The target was a phage protein with this sequence: MKSIEEYYAIARVLFLEAHPEIKTGIAQLTDADAAKLGMTLSQLQDMQTDRAYAAFTREKKLDGMLFAIQLAEPDKAVAAEAIEAYLRQHATALGMTWEEFCIKNEL

The starting binder was this nanobody, numbered sequentially along its chain: QVKLQESGGGLVQPGESLTLSCAVSVRLSQFTRVGWYRQAPGKQREMVASIFPRIFIIYLDSVKGRFTVSRDNTKNTVKLQMNSLKPEDTAIYYCNAKRSKDSEAYDYWGQGTQVTVSS

Folding the sequences together gives this model.
């Protein structure tokens, strides 16, 4: 099972491959574009990738991290464990026990 | 005591449909996920479909688009609609429910129901 950061890193790549117009637009950014914003080209490309991913998942009404795991993990048993681990972290962040979270967010 | 009972298996022709049902003896809200696994002769058991909190669903890639998992929280049932069945879907299908409480996890399994798709 990978960390959520590792899943997102893989999912970003797969996302761009699935959306070649977005990938092409990011590849066309220049050092001059980045310099106007006080960043490196790599930083600008990372920022625009993150923004495109967030916009896509928001438009589809998807949780970005759940979608990242589903996209990045081909072994569905491993994906299921990662999804549960993420949801447990979310329950903790909300100040809920796991039981309370599962009841409130009914299957 | 948690009990899971599958029904709906049988022998079908390729392209036909079956609906599997799983009766659960307790409320589904006690579980962190419910779903279906299958095991073909000589193969390891594999996840077919799982439902998570917030009704987040994952499917085995080879069944995605053909199978639909659902649940009825008032009847405490989990269903698997299987369309466009293929010989490679032949397996024993098991209902599964997982309860995770604090740091402990418990998996509950039904007895299994045979699905056979003629070749």
């Amino acid at each position: 099972m990978k960390s959520i950061e590792e899943y997102y890193a893989i999912a970003r790549v797969l996302f761009l491959e699935a959306h070649p117009e977005i990938k092409t637009g990011i590849a066309q950014l220049t050092d001059a574009d980045a310099a106007k914003l006080g960043m490196t080209l790599s930083q600008l490309q990372d920022m625009q990738t993150d923004r495109a991913y967030a916009a896509f998942t928001r438009e589809k009404k998807l949780d970005g991290m759940l979608f990242a795991i589903q996209l990045a993990e081909p072994d569905k048993a491993v994906a299921a464990e990662a999804i549960e681990a993420y949801l447990r972290q979310h329950a903790t962040a909300l100040g809920m026990t796991w039981e309370e979270f599962c009841i409130k967010n009914e299957l | 005591q948690v009990k899971l009972q599958e029904s709906g298996g049988g022998l079908v022709q390729p392209g036909e449909s079956l609906t599997l049902s799983c009766a659960v003896s307790v409320r589904l809200s006690q579980f962190t996920r419910v779903g279906w696994y299958r095991q073909a002769p000589g193969k390891q058991r594999e996840m077919v479909a799982s439902i998570f909190p917030r009704i987040f669903i994952i499917y085995l890639d080879s069944v995605k688009g053909r199978f639909t998992v659902s649940r009825d929280n008032t009847k405490n049932t989990v269903k698997l609609q299987m369309n466009s069945l293929k010989p490679e879907d032949t397996a024993i299908y098991y209902c599964n429910a997982k309860r995770s409480k604090d740091s402990e996890a418990y998996d509950y399994w039904g007895q299994g129901t045979q699905v056979t798709v003629s070749s």

All structures here were computed, and every effect on binding was judged from those predictions rather than measured.

## Round 1: positions 52 and 59

With Phe52Met and Tyr59Val, both in CDR2, the binder was predicted to bind less avidly than the baseline, our starting design. Phe52 had rested against the target's helical Ala80 and Ile83, while Tyr59 only grazed its Lys76. The variant had no reliable pose. Flexible methionine may have filled that hydrophobic patch less well than a ring, though the two substitutions could not be separated.

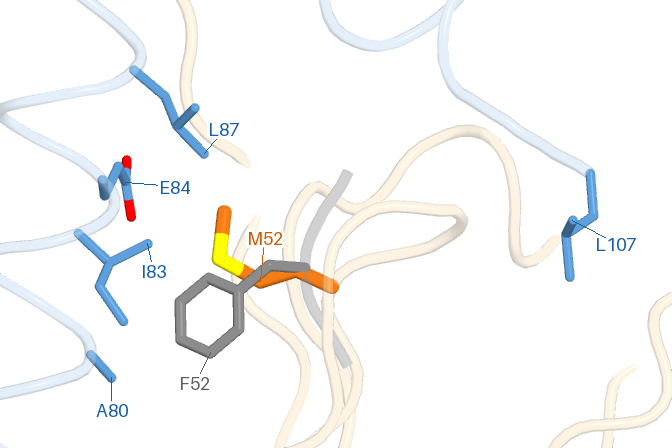
Phe52Met beside the target's Ala80, Ile83 and Leu87, with the old side chain gray, the new one orange and target residues blue. Only one of the repeated predictions is pictured each time, with dashes for its possible hydrogen bonds; the description keeps to bonds found in a majority of the models.

## Round 2: positions 32 and 101

Thr32Ser in CDR1 and Lys101Arg in CDR3 were predicted to stabilize the complex, and this became the baseline. Serine kept threonine's contact with the target's Trp98 but gave up Cys102. Lys101 had hardly reached the target's Arg88 and Glu99, whereas arginine made a backbone hydrogen bond with the first and a salt bridge with the second. Those bonds may have helped, but neither substitution was tried alone.

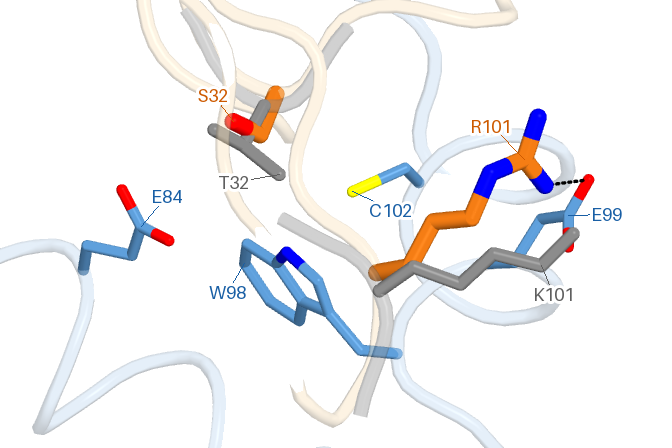
Thr32Ser and Lys101Arg with the target's Trp98, Glu99 and Cys102.

## Round 3: positions 31, 54 and 57

For Phe31Gly in CDR1, with Arg54Asp and Ile57Leu in CDR2, the predicted result was a large loss. Phe31 and Ile57 had been marginal contacts, but Arg54 had lain against the target's loop residue Asn105, with a hydrogen bond between their backbones. No dependable pose emerged. Aspartate could have been repelled by the target's nearby Asp63, and glycine could have loosened CDR1.

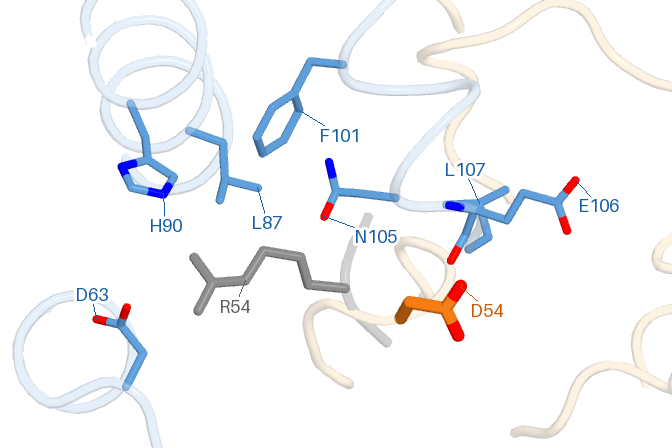
Arg54Asp, laid onto the earlier pose, near the target's Asp63, His90 and Asn105.

## Round 4: positions 33 and 100

Arg33Lys in CDR1 and Ser100Thr in CDR3 likely made a poorer binder than the baseline. Arg33 had touched the target's Ala80 and formed salt bridges with Glu81 and Glu84; lysine merely brushed Leu107. Thr100 kept serine's hydrogen bond to the target's Glu84 and added contact with Trp98. Elsewhere, the binder's Lys98 lost its bridge to the target's Glu81. Positive charge alone seemed insufficient at 33, perhaps because arginine's broad tip can span two carboxylates.

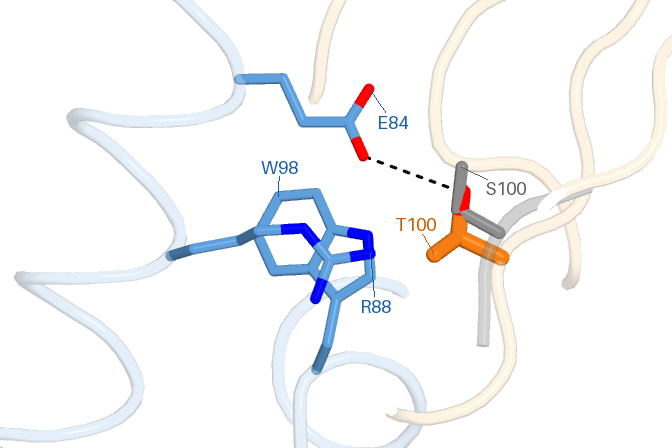
Ser100Thr with the target's Glu84, Arg88 and Trp98.

## Round 5: positions 54 and 58

In our computations, Arg54Val and Ile58Trp, both in CDR2, were predicted to weaken binding greatly. Arg54 had lain along the target's Asn105, and Ile58 against its Gln70, Ala80 and Ile83. The variant could not be placed with confidence. Valine lacks arginine's reach, and tryptophan may have been too bulky for that helical surface.

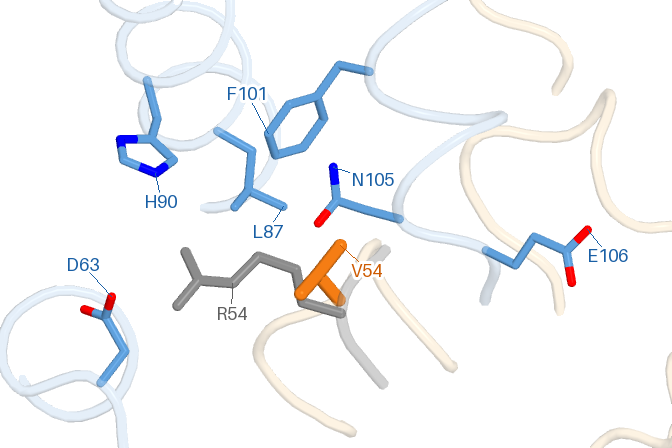
Arg54Val, laid onto the earlier pose, near the target's His90, Phe101 and Asn105.

## Round 6: positions 32 and 58

Carrying Ser32Tyr in CDR1 and Ile58Gln in CDR2, the binder was expected to bind far less avidly than the baseline. Its pose was uncertain, so we could only reason from the old contacts. Tyrosine may have crowded the target's Trp98, where little serine had fitted, while glutamine would have brought a polar amide against its hydrophobic Ala80 and Ile83.

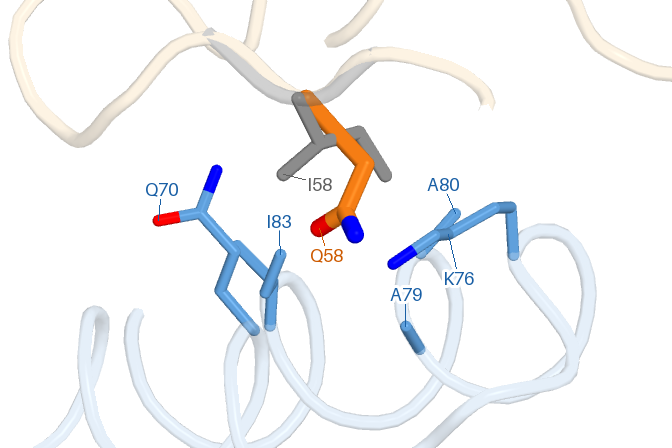
Ile58Gln, laid onto the earlier pose, with the target's Gln70, Ala80 and Ile83.

## Round 7: positions 57 and 101

Ile57Lys in CDR2 and Arg101Tyr in CDR3 left the predicted stability of the complex about unchanged, and we kept the baseline. Position 57 went from grazing the target's Gln70 to making a backbone hydrogen bond with it. Tyr101 leaned on the target's Glu99 but lost both of arginine's polar bonds. Either gains offset losses, or those bonds mattered little.

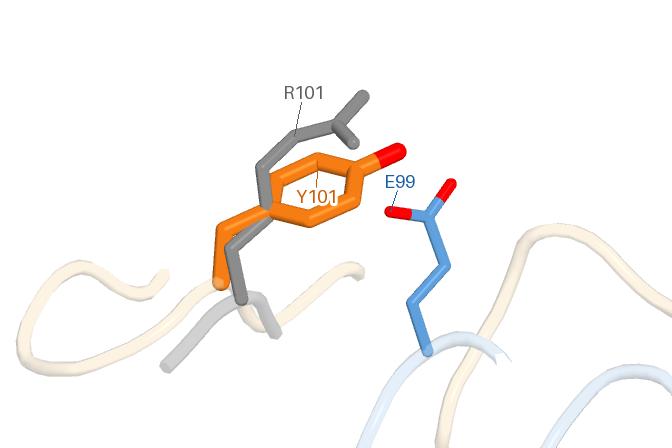
Arg101Tyr beside the target's Glu99.

## Round 8: positions 58, 98 and 100

For Ile58Leu in CDR2, with Lys98Arg and Ser100Thr in CDR3, the prediction was a gain, and all three were carried forward. Leucine retained the target's Gln70, Ala80 and Ile83 and also reached Lys76 and Ala79. Arg98 preserved the salt bridges to the target's Glu81 and Glu84, and Thr100 again added Trp98. Leucine's wider coverage was a plausible contributor, though unproven. Since Ser100Thr had also appeared in round 4, suspicion for that loss fell more on Arg33Lys.

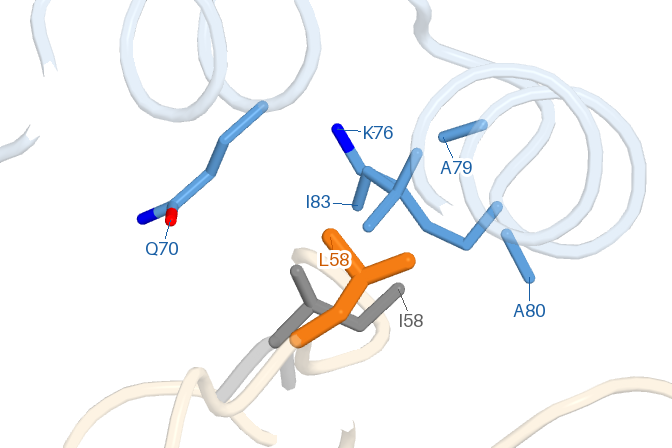
Ile58Leu among the target's Gln70, Lys76, Ala79, Ala80 and Ile83.

## Round 9: positions 33 and 54

Arg33Tyr in CDR1 and Arg54Leu in CDR2 likely gave a much poorer binder, with no trustworthy pose. In this baseline, Arg33 had hydrogen-bonded to the backbone of the target's Ala80 and paired with Glu81 and Glu84. Arg54 had paired with the target's Asp63 and lain against Phe101 and Asn105. Neither neutral replacement could supply those salt bridges, which may explain the result.

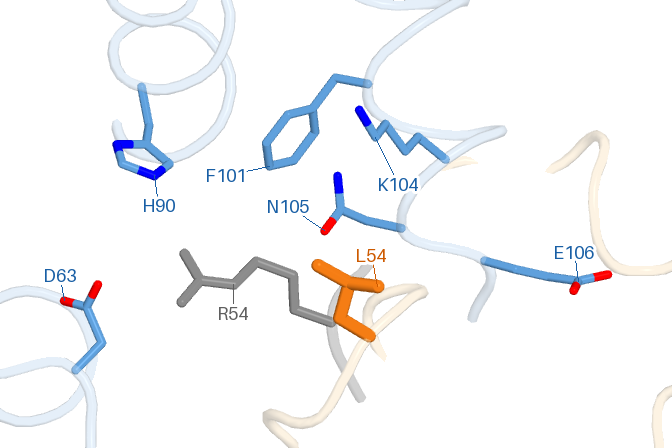
Arg54Leu, laid onto the earlier pose, near the target's Asp63, Phe101 and Asn105.

## Round 10: positions 28, 52 and 56

Leu28Phe in CDR1, with Phe52Asp and Phe56Leu in CDR2, was predicted to weaken binding sharply. Leu28 had been peripheral, but the two phenylalanines had together covered the target's Leu66, Gln70, Ala80 and Ile83. No convincing pose remained. Burying aspartate on that largely nonpolar surface would probably be costly, and leucine would cover less of it than a ring.

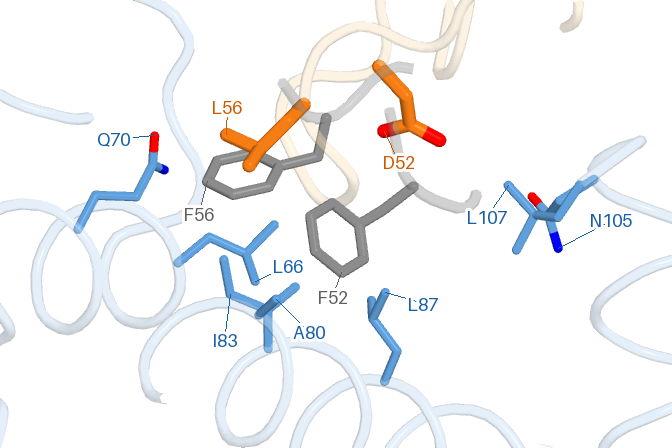
Phe56Leu and Phe52Asp with the target's Leu66, Gln70, Ala80 and Ile83.

## Round 11: positions 31 and 55

With Phe31Leu in CDR1 and Ile55Glu in CDR2, the binder was expected to bind more avidly, and it became the baseline. Position 31 remained a glancing contact. Glu55 settled against the target's terminal Leu107, which isoleucine had scarcely touched. The binder's Pro53 also gained the target's Leu87, while the hydrogen bond from Thr100 to the target's Glu84 disappeared. CDR2 may have seated more snugly, but the contacts did not explain why a negative charge suited this spot.

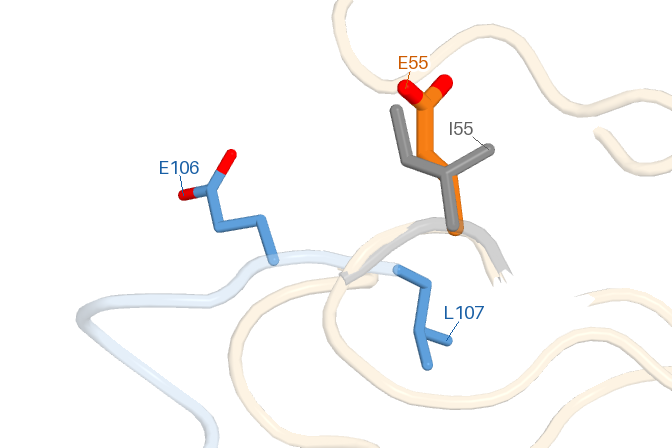
Ile55Glu beside the target's Glu106 and Leu107.

## Round 12: positions 28, 56 and 58

Leu28Asp in CDR1, with Phe56Trp and Leu58Arg in CDR2, was predicted to destabilize the complex severely, and no credible pose was found. Leu28 had only skimmed the target's Leu107, whereas Phe56 and Leu58 had both pressed on its Gln70 and Ile83. Tryptophan may have overfilled the space, and arginine would have put a charge on a hydrophobic patch beside the target's positive Lys76.

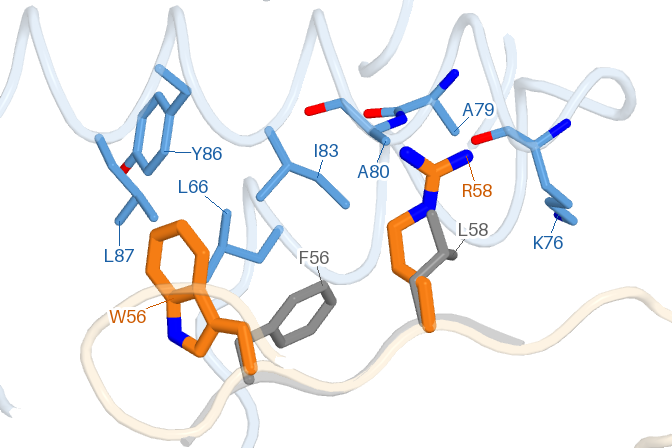
Leu58Arg and Phe56Trp, laid onto the earlier pose, with the target's Leu66, Lys76, Ala80 and Ile83.

## Round 13: positions 28, 33 and 55

For Leu28Ile and Arg33Tyr in CDR1, with Glu55Phe in CDR2, the computed result was a large loss, without a reliable pose. The change at 28 was conservative and peripheral, while Phe55 replaced a residue resting on the target's Leu107. Tyr33, as in round 9, could not pair with the target's Glu81 and Glu84, making it a natural suspect.

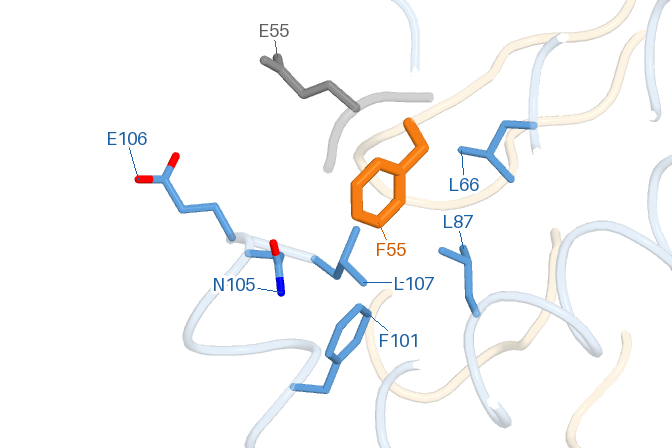
Glu55Phe with the target's Asn105, Glu106 and Leu107.

## Round 14: positions 31, 101 and 102

Leu31Tyr in CDR1, with Arg101Asp and Asp102Leu in CDR3, likely made a poorer binder than the baseline. Tyr31 only brushed the target's Cys102. Arg101's salt bridge to the target's Glu99 vanished, as did Asp102's faint contact with its Arg88, and neither replacement made lasting contact. The binder's Pro53 also left the target's Leu87. Any of these losses could have contributed.

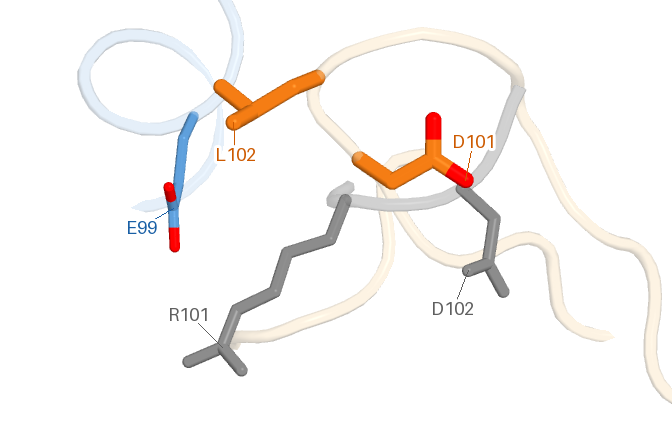
Arg101Asp and Asp102Leu near the target's Glu99.

## Round 15: positions 56 and 98

Phe56Val in CDR2 and Arg98His in CDR3 were predicted to weaken binding greatly, leaving the pose unresolved. Valine was probably too small to span the target's Leu66, Gln70 and Ile83 as phenylalanine had. Histidine, short and mostly neutral, was unlikely to maintain the salt bridges to its Glu81 and Glu84.

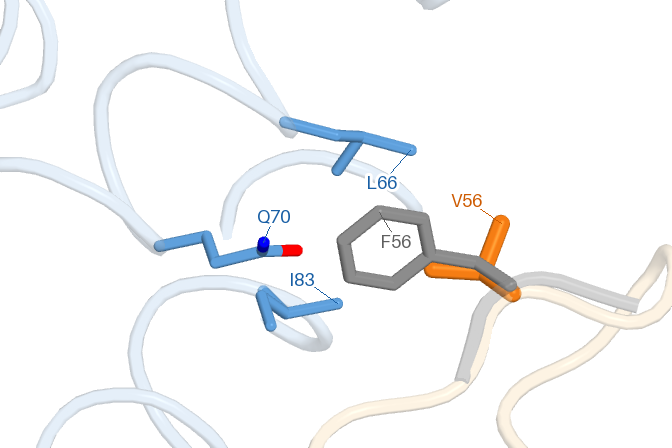
Phe56Val, laid onto the earlier pose, with the target's Leu66, Gln70 and Ile83.

## Round 16: positions 31 and 101

With Leu31Ile in CDR1 and Arg101Asp in CDR3, the binder was expected to bind about as avidly as the baseline, which we retained. Ile31 stayed marginal, and Asp101 hardly touched the target's Glu99, while small contacts came and went elsewhere. The salt bridge at 101 thus looked dispensable, and the charge reversal alone seemed unlikely to explain round 14.

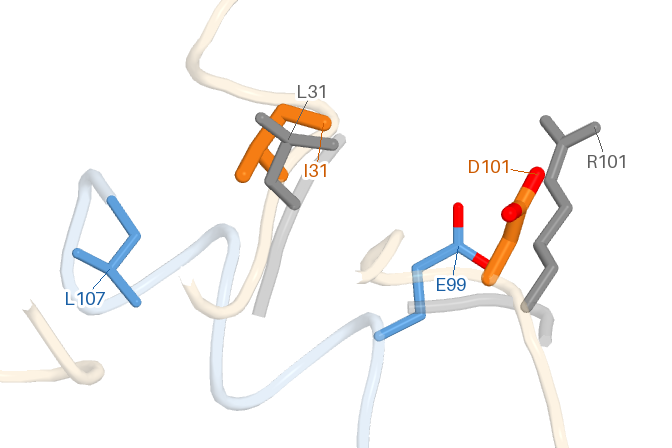
Arg101Asp and Leu31Ile with the target's Glu99 and Leu107.

## Round 17: positions 33 and 100

Arg33Gln in CDR1 and Thr100Tyr in CDR3 were predicted to destabilize the complex. Glutamine kept the hydrogen bond to the backbone of the target's Ala80, but two salt bridges gave way to a hydrogen bond with Glu84. Position 100 moved from the target's Glu99 and Cys102 to Arg88 and Trp98, and the binder's Arg101 lost its bridge. Neutral glutamine probably replaced arginine only in part, though tyrosine may have shared the blame.

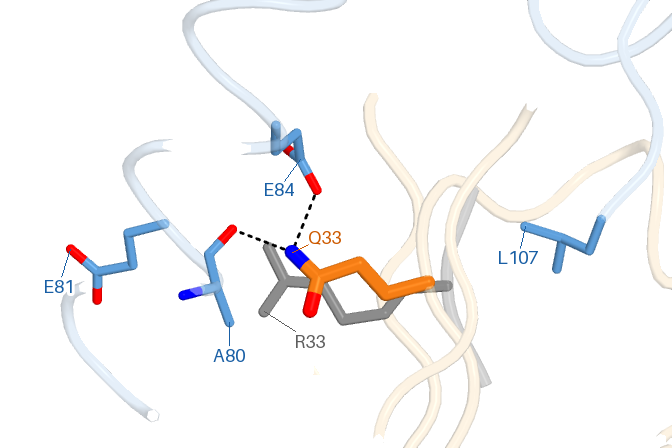
Arg33Gln with the target's Ala80, Glu81 and Glu84.

## What the predictions favored

The best design came from round 11 and carried Phe31Leu, Thr32Ser, Ile55Glu, Ile58Leu, Lys98Arg, Ser100Thr and Lys101Arg. It had a confidently modelled interface and was predicted to bind far better than the start.

Its sequence was: QVKLQESGGGLVQPGESLTLSCAVSVRLSQLSRVGWYRQAPGKQREMVASIFPREFILYLDSVKGRFTVSRDNTKNTVKLQMNSLKPEDTAIYYCNARRTRDSEAYDYWGQGTQVTVSS

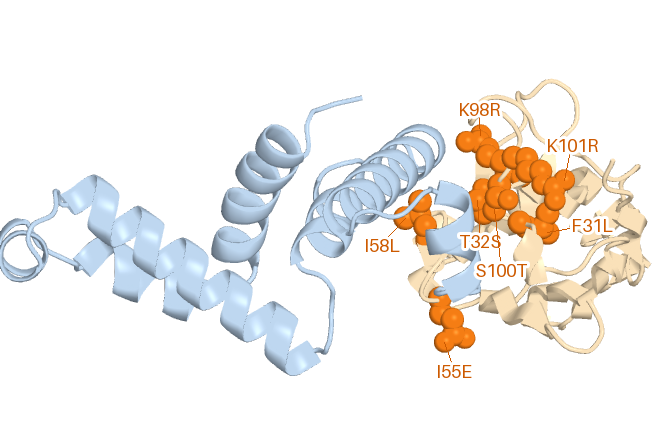
The final complex, with the target pale blue, the binder pale orange and side chains that differ from the start as orange spheres.

Because substitutions always came in groups, these lessons remained inferences. The predictions favored hydrophobic CDR2 side chains of closely matched size, namely Phe52, Phe56 and Leu58, over the target's Leu66, Ala79, Ala80 and Ile83. They favored arginines at binder positions 33 and 98, facing the target's Glu81 and Glu84, and at 54, alongside its Phe101 and Asn105. Small Ser32 and Thr100 suited the helix bearing the target's Trp98 and Cys102, and the binder's Glu55 fitted beside the target's Leu107. Binder positions 31, 57 and 101 appeared more forgiving.

The changes to avoid, on these predictions, were polar, charged or oversized residues on the hydrophobic patch, smaller replacements for its two phenylalanines, and the loss of Arg33 or Arg54, with even lysine appearing a poor substitute at 33.